Interviewer: The starting design is an antibody Fv: VH: EVQLVQSGAEVKKPGESLRISCKGSGYNFAYYDIEWVRQMPGKGLEWMGDIYPNLSLITYSPSFQGHVTISADKSISTAYLQWSSLKASDTAMYYCARRDATGIPPFDYWGQGTLVTVSS VL: DIVMTQTPLSLPVTPGEPASISCKSSQSLLDDDDDKNYLTWYLQKPGQSPQLLIYWASNRYSGVPDRFSGSGSGTDFTLKISRVEAEDVGVYYCQNNLDNVFTFGQGTKLEIK

Its target is a DNA-directed RNA polymerase subunit alpha C-terminal domain-containing protein from Streptosporangium, possibly just one domain of it: MTPSDSPSDTNYARVPIEELGLTVRAYAPLKRAGINTYGELIAHSEQDLLAIDRNSPRYVEEVKRQLAAIGLSLQQPPAPPH

Co-folded model of the target and the binder:
């Protein structure tokens, strides 16, 4: 097991997304989709977030940057079929 | 190769229910929107609504809200369009199409169409 | 909803000659954030499903011949075919892709005279 199983990782699962420092442009689509915690957010892929706001995808890059700044990332999507 | 294969032609009477299908292959089905488009006989294309299967996110055209139901079963890579009570005015060709989550390219692959005929 | 209006509705063309189709939207399709016009063109050949030709008003989709070109901005868009070929017959549709309601124009039927 890695350090990712520590209480810090469990605490991230329940940390409100408000703590991530997102602008309203990014925060609003996540809240509309019912994504309220870091745990819920990192269970989504980039494609999931793009689908949540199909006409304004730019917030997804902000989300990725803010997660990366704290050592987290979105779920990796399955490899596409050839 | 990417393919969208739709269920076969249907002949129905007014008041009957119907579900038609669109099966995607050659790509990660759950991660692309499936768009439904109606084409009434001799008429143009009308967008009806869509679904993002992985999250079951559904959007309806205002003209079709409450008249059809869009759904999907991602475990079998299939999207559905359903009527609880068909009307003669539902007689049309129905297409499904794929759309990337980014919206680019837009509707890049289309099914072959399902002809639905509703007559007394 | 954004209304898409095409002219002409019927376009007879002599083979080898150019063709031009107009599409006007009731609202601007220019996205303020990325400066792209979210206007798409499709061709539906006789007896076939529609196929994507051009997106973002002027970007040809993969495999589309360069005799097809799109132009315009805001509310006024044009599809041009520099030299019409027999395989180009069918109905051309423009489509709004700016919002969540993807409205189509009425279609322009291109025929060989």
């Amino acid at each position: 097991m890695t350090p990712s199983d520590s209480p810090s990782d469990t605490n991230y699962a329940r940390v409100p997304i408000e703590e991530l420092g997102l602008t309203v442009r990014a925060y609003a689509p996540l809240k509309r989709a019912g994504i309220n915690t870091y745990g819920e957010l990192i269970a989504h892929s980039e494609q999931d977030l793009l689908a949540i706001d199909r006409n304004s995808p730019r917030y997804v890059e902000e989300v990725k940057r803010q997660l990366a700044a704290i050592g987290l990332s979105l779920q990796q999507p399955p490899a596409p079929p050839h | 190769e990417v393919q969208l294969v739709q269920s076969g032609a249907e002949v129905k009477k007014p008041g009957e229910s119907l579900r038609i299908s669109c099966k995607g292959s050659g790509y990660n089905f759950a991660y692309y929107d499936i768009e439904w488009v109606r084409q009434m006989p001799g008429k143009g294309l009308e967008w009806m609504g869509d679904i993002y299967p992985n999250l079951s996110l559904i959007t309806y055209s205002p003209s079709f809200q409450g008249h059809v139901t869009i759904s999907a079963d991602k475990s079998i890579s299939t999207a559905y369009l359903q009527w609880s009570s068909l009307k003669a005015s539902d007689t049309a060709m129905y297409y499904c199409a794929r759309r990337d989550a980014t919206g680019i390219p837009p509707f890049d692959y289309w099914g072959q169409g399902t002809l639905v005929t509703v007559s007394s | 909803d954004i209304v898409m209006t095409q002219t002409p509705l019927s376009l007879p063309v002599t083979p080898g000659e150019p063709a031009s189709i107009s599409c006007k939207s009731s609202q601007s399709l220019l996205d303020d954030d990325d400066d792209k016009n979210y206007l798409t063109w499709y061709l539906q050949k006789p007896g076939q499903s529609p196929q994507l030709l051009i997106y973002w008003a002027s970007n040809r989709y993969s495999g589309v011949p360069d005799r097809f070109s799109g132009s315009g901005s805001g509310t006024d868009f044009t599809l041009k075919i520099s030299r019409v070929e027999a395989e180009d017959v069918g109905v051309y549709y423009c489509q709004n892709n700016l919002d969540n309601v993807f409205t189509f124009g009425q279609g322009t039927k291109l025929e060989i005279k």

How does the antibody sit?

Designer: All structures and binding changes here are computed predictions, not observations. H: and L: mark the antibody's heavy and light chains, target residues have no prefix, and numbering is sequential along each chain.

CDR-H2 lies against a target helix, where H:Tyr52 and H:Asn54 hydrogen-bond to Asp48, while H:Leu55 and H:Leu57 cover Ala51 and Ile52. Nearby, Arg54 forms salt bridges with H:Asp33 and H:Asp50, hydrogen-bonds to H:Thr59 and lies close to H:Arg99. H:Asn28 and H:Tyr31 meet the proline-rich tail, and L:Asp33 pairs with Arg25.

Interviewer: Should H:Asp33Phe be considered a downgrade from that baseline?

Designer: No, it is a large predicted upgrade and becomes the baseline. This CDR-H1 position trades its Arg54 salt bridge for packing against Ala51, and L:Phe102 gains contact with Arg54. With H:Asp50 already pairing with that arginine, covering a nonpolar patch is probably worth more than a second acid.

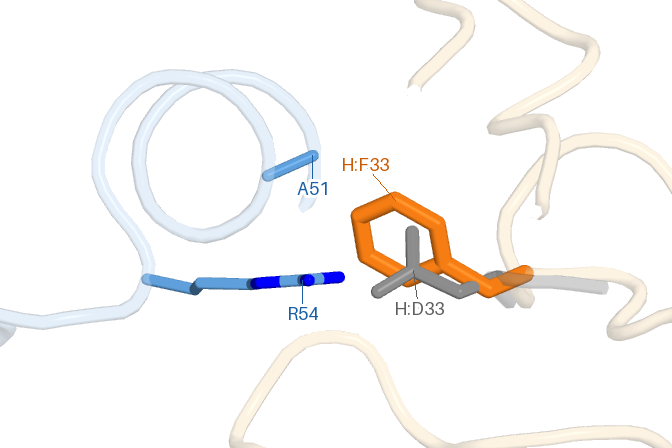
H:Asp33Phe beside Ala51 and Arg54, with the old side chain gray, the new one orange and target residues blue. In every panel, a dashed line is a polar contact in that particular model; the text counts only contacts that most of the models share.

Interviewer: Does L:Asp33Asn tighten or loosen the modelled complex?

Designer: Neither, so the baseline stays. This CDR-L1 residue gives up the Arg25 salt bridge and a backbone hydrogen bond to Arg58, but bonds to the backbone of Asn55, which may compensate.

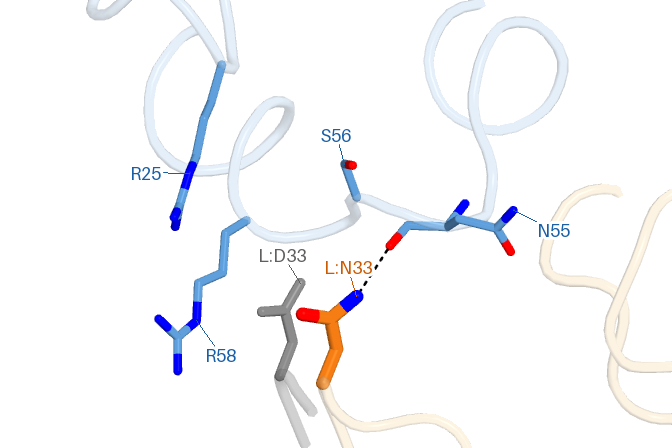
L:Asp33Asn with target residues Arg25, Asn55, Ser56 and Arg58.

Interviewer: Would H:Ala101Gly/L:Asp33Ser be expected to raise or lower binding?

Designer: Lower it, most likely. In CDR-H3, glycine loses alanine's packing against Gln47, although neighbouring H:Thr102 settles against Leu50. Serine loses the Arg25 salt bridge and only grazes Arg58. Both smaller residues give up contact, so either could be responsible.

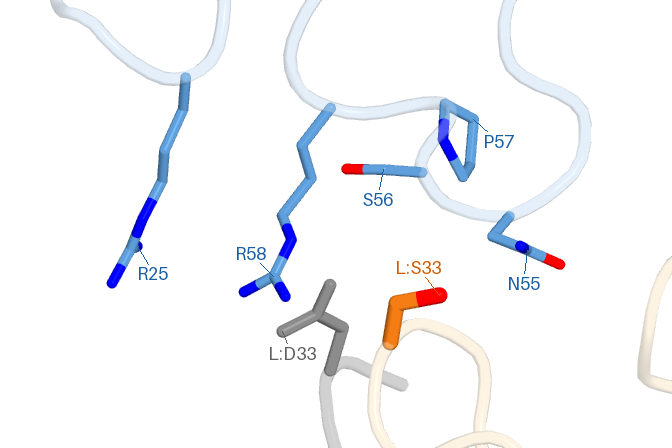
L:Asp33Ser with the target's Arg25 and Asn55 through Arg58.

Interviewer: Is the H:Asn28Asp/L:Leu98Ile mutant worse at binding than the baseline?

Designer: Yes, it is predicted to be worse. H:Asn28 in CDR-H1 hydrogen-bonds to the backbone of Pro78, and aspartate, lacking the amide donor, loses that bond. L:98 in CDR-L3 only brushes Asn55 with either side chain. The lost bond is a plausible cause, though it isn't isolated.

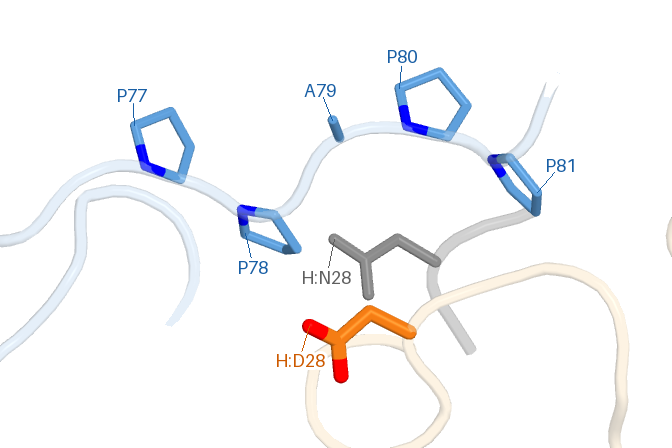
H:Asn28Asp beside the target's tail, Pro77 through Pro81.

Interviewer: Does L:Leu98Met favour binding or disfavour it?

Designer: Neither, the prediction suggests, and leucine stays. Methionine makes the same glancing contact with Asn55, so this position seems to contribute little directly.

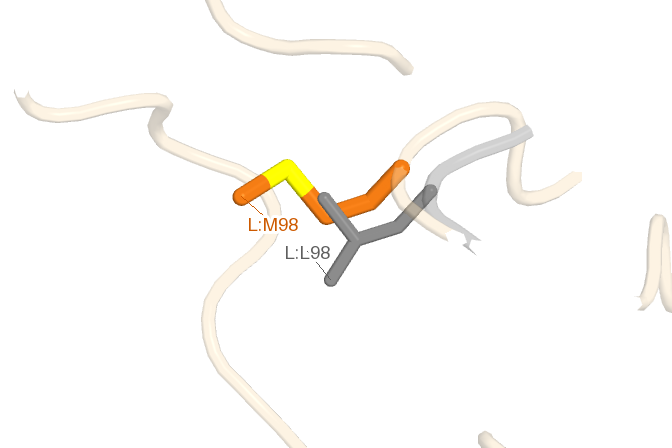
L:Leu98Met, with no target residue near enough to draw.

Interviewer: How would H:Tyr31Phe/H:Leu55Val change engagement with the target?

Designer: It greatly weakens predicted engagement. Phenylalanine keeps Gln47 and Pro78 but loses Pro77. Leucine packs against His44, Asp48 and Ile52, whereas the shorter valine hardly reaches the first two and misses the third. Packing thins at both tail and helix, and I can't divide the cost between them.

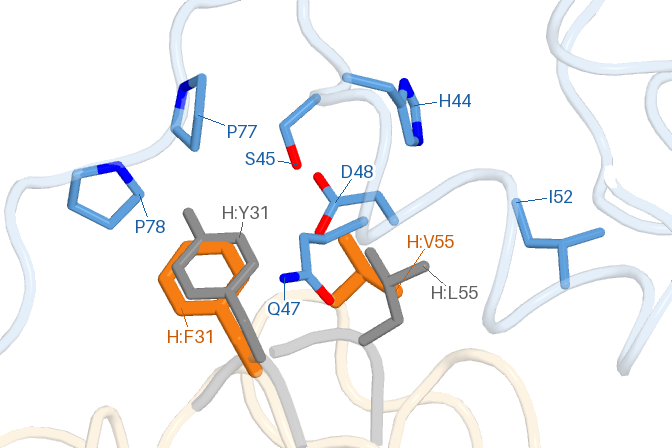
H:Tyr31Phe/H:Leu55Val with target residues including His44, Asp48, Ile52, Pro77 and Pro78.

Interviewer: Should we count H:Thr102Tyr/L:Asp99Arg as a downgrade?

Designer: No, it is a predicted upgrade, and both mutations join the baseline. Threonine in CDR-H3 scarcely reaches Leu50, while tyrosine lies against Glu46, Gln47 and Leu50 and hydrogen-bonds to Glu46. In CDR-L3, arginine turns a faint contact with Asn55 into packing. Both longer side chains appear to reach underused surface.

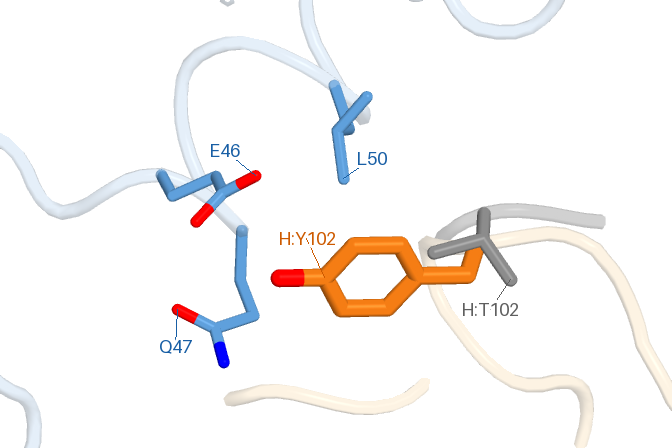
H:Thr102Tyr with target residues Glu46, Gln47 and Leu50.

Interviewer: In the model, does H:Asn28Asp/L:Arg99Ser/L:Asn100Asp tighten or loosen the complex?

Designer: It loosens the modelled complex. The Pro78 hydrogen bond disappears again, and serine loses arginine's packing against Asn55. In CDR-L3, L:Asp100 replaces a backbone hydrogen bond and packing at Arg54 with a salt bridge, and also bonds to Asn55. Any benefit there seems outweighed by the losses.

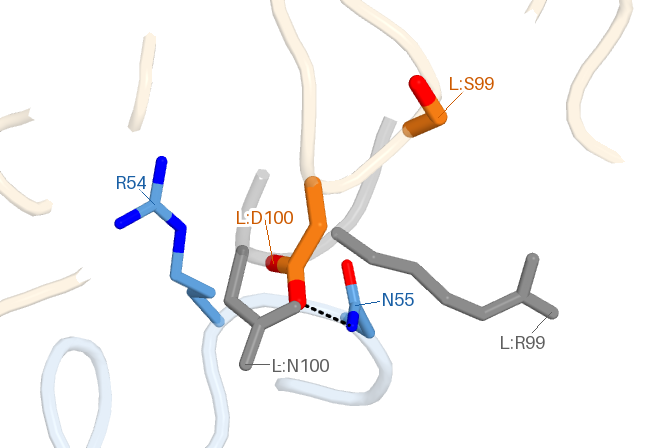
L:Arg99Ser/L:Asn100Asp with target residues Arg54 and Asn55.

Interviewer: Would you expect H:Tyr31Phe/H:Leu55Gly/L:Asp31Tyr to raise or lower binding?

Designer: I'd expect much lower binding. The mutant can't be placed reliably on the target, so its contacts are unknown. In the baseline, H:Tyr31 and H:Leu55 pack against tail and helix, while L:Asp31 in CDR-L1 has no consistent partner. Removing the leucine side chain could be costly, but that is an inference.

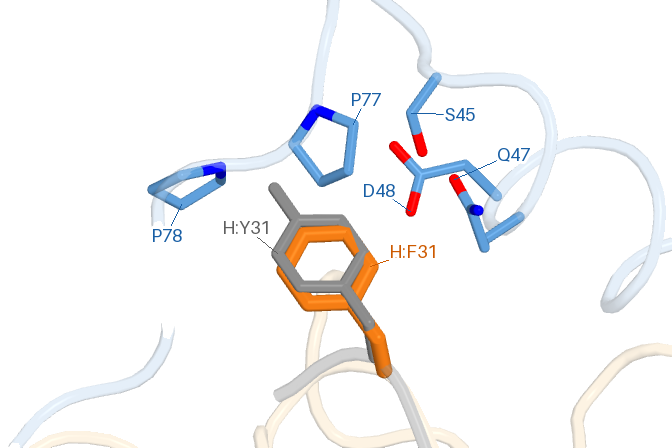
H:Tyr31Phe with target residues Ser45, Gln47, Asp48, Pro77 and Pro78.

Interviewer: Is H:Tyr52Leu/L:Asp33Pro a worse binder than the baseline?

Designer: Yes, far worse in the prediction, and again its placement is uncertain. H:Tyr52 packs against Gln47, Asp48 and Ala51 and hydrogen-bonds to both the side chain and backbone of Asp48, bonds that leucine's side chain cannot make. Proline removes an acid now paired with Arg58 and may distort CDR-L1. Either could matter.

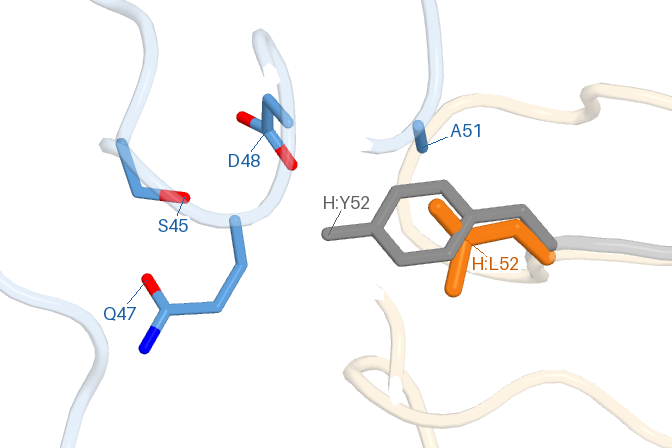
H:Tyr52Leu laid onto the baseline's pose, beside Ser45, Gln47, Asp48 and Ala51.

Interviewer: Does H:Ala101Val favour or disfavour binding?

Designer: Neither, by the prediction, so alanine stays. Valine keeps Gln47 and adds Leu50, and L:Asn100 gains a hydrogen bond to Arg54. However, H:Tyr52 and H:Tyr102 both lose their packing against Gln47, so the extra bulk seems merely to redistribute contact.

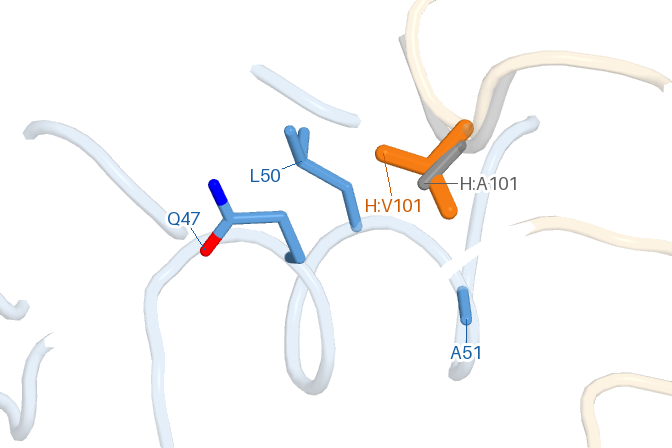
H:Ala101Val with target residues Gln47, Leu50 and Ala51.

Interviewer: What would H:Leu57Tyr do to engagement?

Designer: It weakens engagement in the model. Leucine covers Ala51 and Ile52, but tyrosine keeps only Ala51. H:Tyr31 also loses Gln47, and H:Leu55 loses His44. The larger ring probably fits this patch poorly and shifts the surrounding interface.

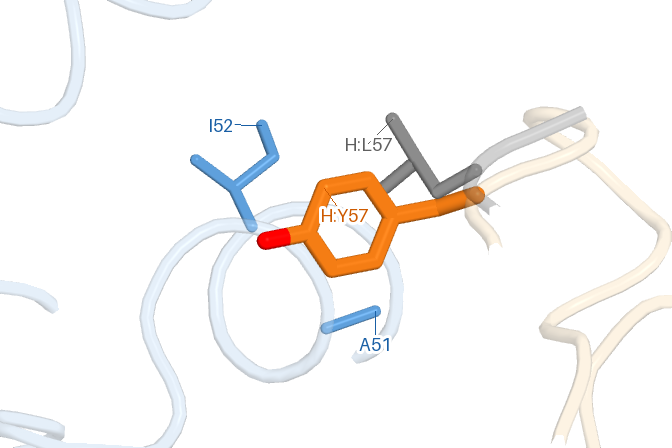
H:Leu57Tyr with target residues Ala51 and Ile52.

Interviewer: Would H:Tyr27Phe/H:Ala101Leu be a downgrade from the baseline?

Designer: Yes, a large predicted downgrade. Either ring at H:27 in CDR-H1 only skims the tail. Leucine adds Leu50 and Ala51, and L:Asn100 gains a bond to Arg54, but H:Tyr52 loses Gln47, H:Tyr102 its Glu46 hydrogen bond, and L:Asp33 its Arg58 packing. Leucine may crowd its neighbours more than valine does, though an effect of H:Tyr27Phe can't be excluded.

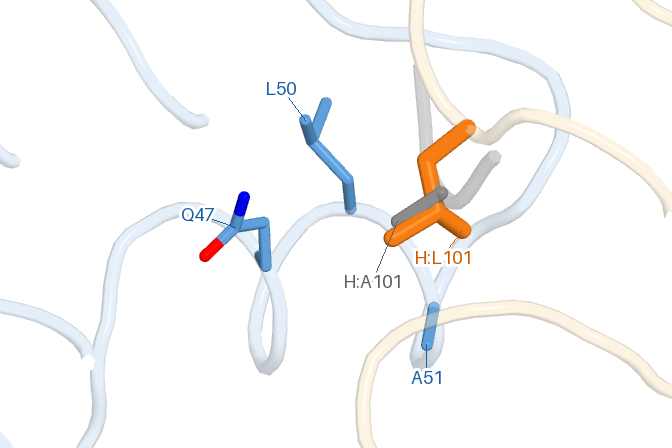
H:Ala101Leu with target residues Gln47, Leu50 and Ala51.

Interviewer: Does H:Asp50Gln/L:Asp33Leu tighten the complex or loosen it?

Designer: It loosens the computed complex. Glutamine in CDR-H2 loses the Arg54 salt bridge, and that arginine also parts from H:Arg99 and the backbone of L:Asn100. H:Tyr102 loses Gln47. Leucine packs against Arg58 and Tyr59 but forfeits the Arg58 salt bridge. Since an earlier baseline tolerates neutral asparagine at L:33, I suspect the missing H:Asp50, without proof.

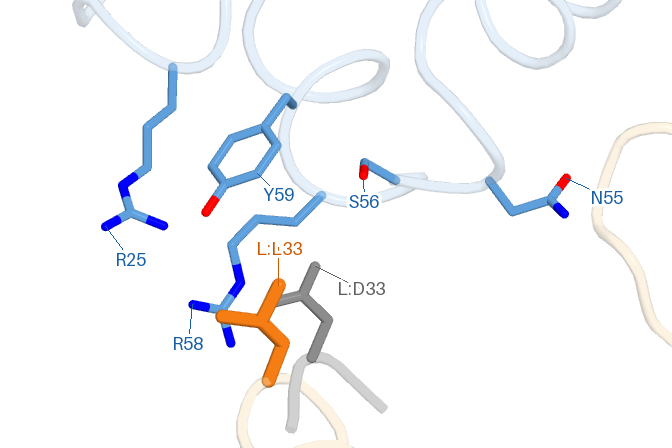
L:Asp33Leu with target residues Arg25, Asn55, Ser56, Arg58 and Tyr59.

Interviewer: Would H:Asp100Glu/L:Asn97Glu/L:Asn100Asp be expected to raise or lower binding?

Designer: Raise it, most likely, and all three enter the baseline. L:Asp100 swaps asparagine's contacts with Arg54 for a salt bridge, giving that arginine a second acidic partner. L:97 in CDR-L3, previously without a partner, hydrogen-bonds through its backbone to Asn55. H:100 in CDR-H3 makes no lasting contact either way, yet its neighbours shift: H:Ala101 moves from Gln47 to Ala51, and H:Tyr102 trades its Glu46 bond for packing against Asn55 and Pro57. No single mutation can take the credit.

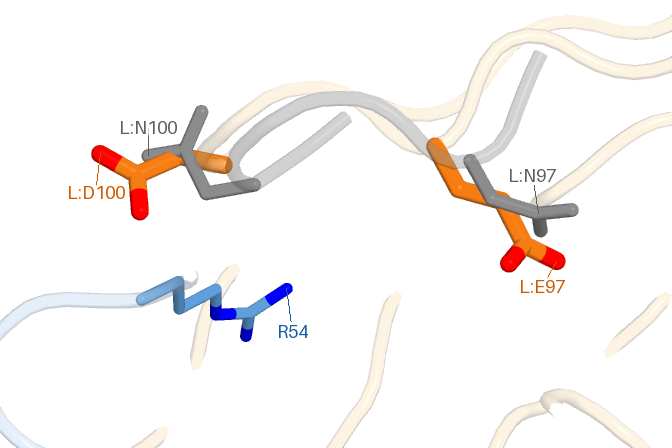
L:Asn97Glu/L:Asn100Asp with the target's Arg54.

Interviewer: Is L:Glu97Asn/L:Arg99Asp worse at binding than this baseline?

Designer: Yes, it is predicted to be far worse. L:97 loses its bond to Asn55. L:Arg99 now hydrogen-bonds to Ser56 and the backbone of Arg54, whereas aspartate manages only a backbone bond to Arg54. H:Thr59 also loses Arg54, H:Tyr102 loses Asn55, and L:Asp33 loses Ser56. Together, these reversions seem to unsettle the hold on the whole target loop.

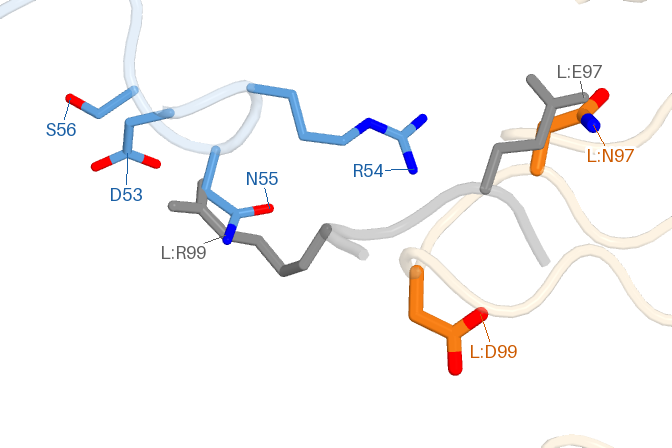
L:Glu97Asn/L:Arg99Asp beside the target loop from Asp53 to Ser56.

Interviewer: Does H:Arg99Tyr favour binding or disfavour it?

Designer: It strongly disfavours predicted binding. This CDR-H3 arginine sits near Arg54, which looks repulsive, but tyrosine finds no stable contact. H:Thr59 loses Arg54, H:Ala101 loses Ala51 and H:Tyr102 loses Leu50, although L:Asp100 gains packing against Arg54. The arginine's own contacts don't explain its value; it may support the shape of CDR-H3.

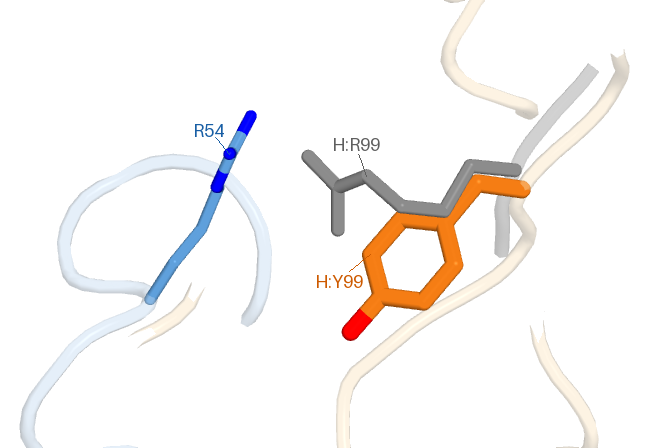
H:Arg99Tyr with the target's Arg54.

Interviewer: How would H:Phe33Asn/L:Arg99Asn/L:Asp100Asn change engagement?

Designer: It sharply weakens modelled engagement. Phenylalanine's packing against Ala51 and Arg54 goes, as do the hydrogen bonds from L:Arg99, and the L:100 salt bridge gives way to a backbone bond. H:Thr59 and L:Asp33 lose contacts too. Three partners of Arg54 change together, which probably explains the size of the drop.

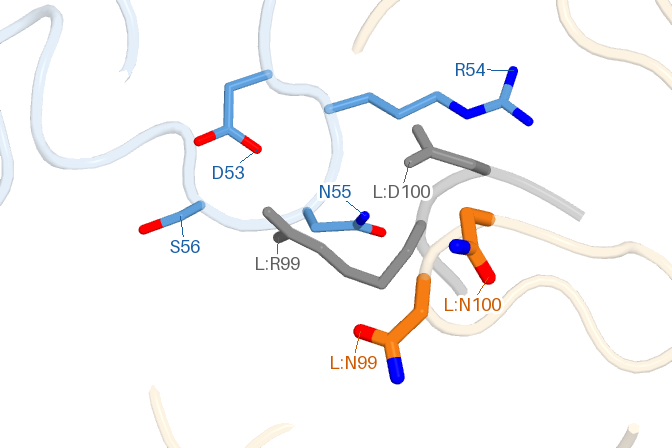
L:Arg99Asn/L:Asp100Asn beside the target loop from Asp53 to Ser56.

Interviewer: Which design comes out best overall?

Designer: The one carrying H:Asp33Phe/H:Asp100Glu/H:Thr102Tyr/L:Asn97Glu/L:Asp99Arg/L:Asn100Asp. Its interface is confidently modelled, and it is predicted to bind far better than the start: VH: EVQLVQSGAEVKKPGESLRISCKGSGYNFAYYFIEWVRQMPGKGLEWMGDIYPNLSLITYSPSFQGHVTISADKSISTAYLQWSSLKASDTAMYYCARREAYGIPPFDYWGQGTLVTVSS VL: DIVMTQTPLSLPVTPGEPASISCKSSQSLLDDDDDKNYLTWYLQKPGQSPQLLIYWASNRYSGVPDRFSGSGSGTDFTLKISRVEAEDVGVYYCQNELRDVFTFGQGTKLEIK

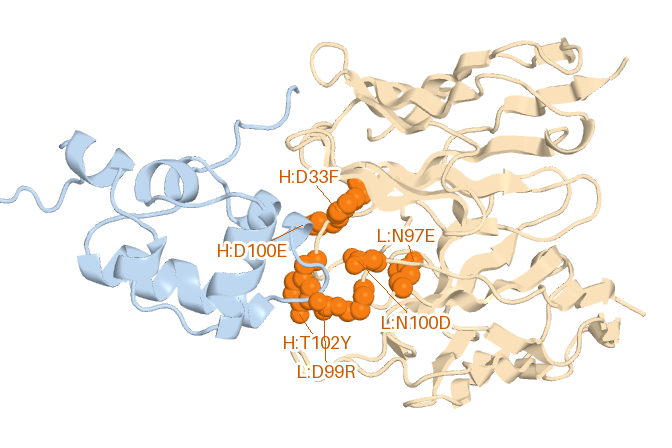
The whole final complex, with the target pale blue, the binder pale orange and side chains that differ from the start as orange spheres.

Interviewer: What does this target want from a binder?

Designer: The predictions favour nonpolar cover over Leu50, Ala51 and Ile52. Phenylalanine at H:33 and leucine at H:57 have the clearest support, from single mutations. Combined mutations also point to leucine at H:55 and tyrosine at H:102, to tyrosine at H:52 for bonding with Asp48, and to H:Asn28 and H:Tyr31 against the tail.

Around Arg54 through Ser56, they favour a polar network: acids at H:50 and L:100 for the arginine, with L:Glu97 and L:Arg99 hydrogen-bonding along the loop, though their separate contributions remain unresolved. There is some freedom elsewhere, since asparagine at L:33, methionine at L:98 and valine at H:101 each leave predicted binding about level.

They argue against shortening H:Leu55, putting tyrosine at H:57 or stripping partners from Arg54, and more tentatively against glycine or leucine at H:101. They also favour keeping H:Arg99, even though it sits beside a like charge.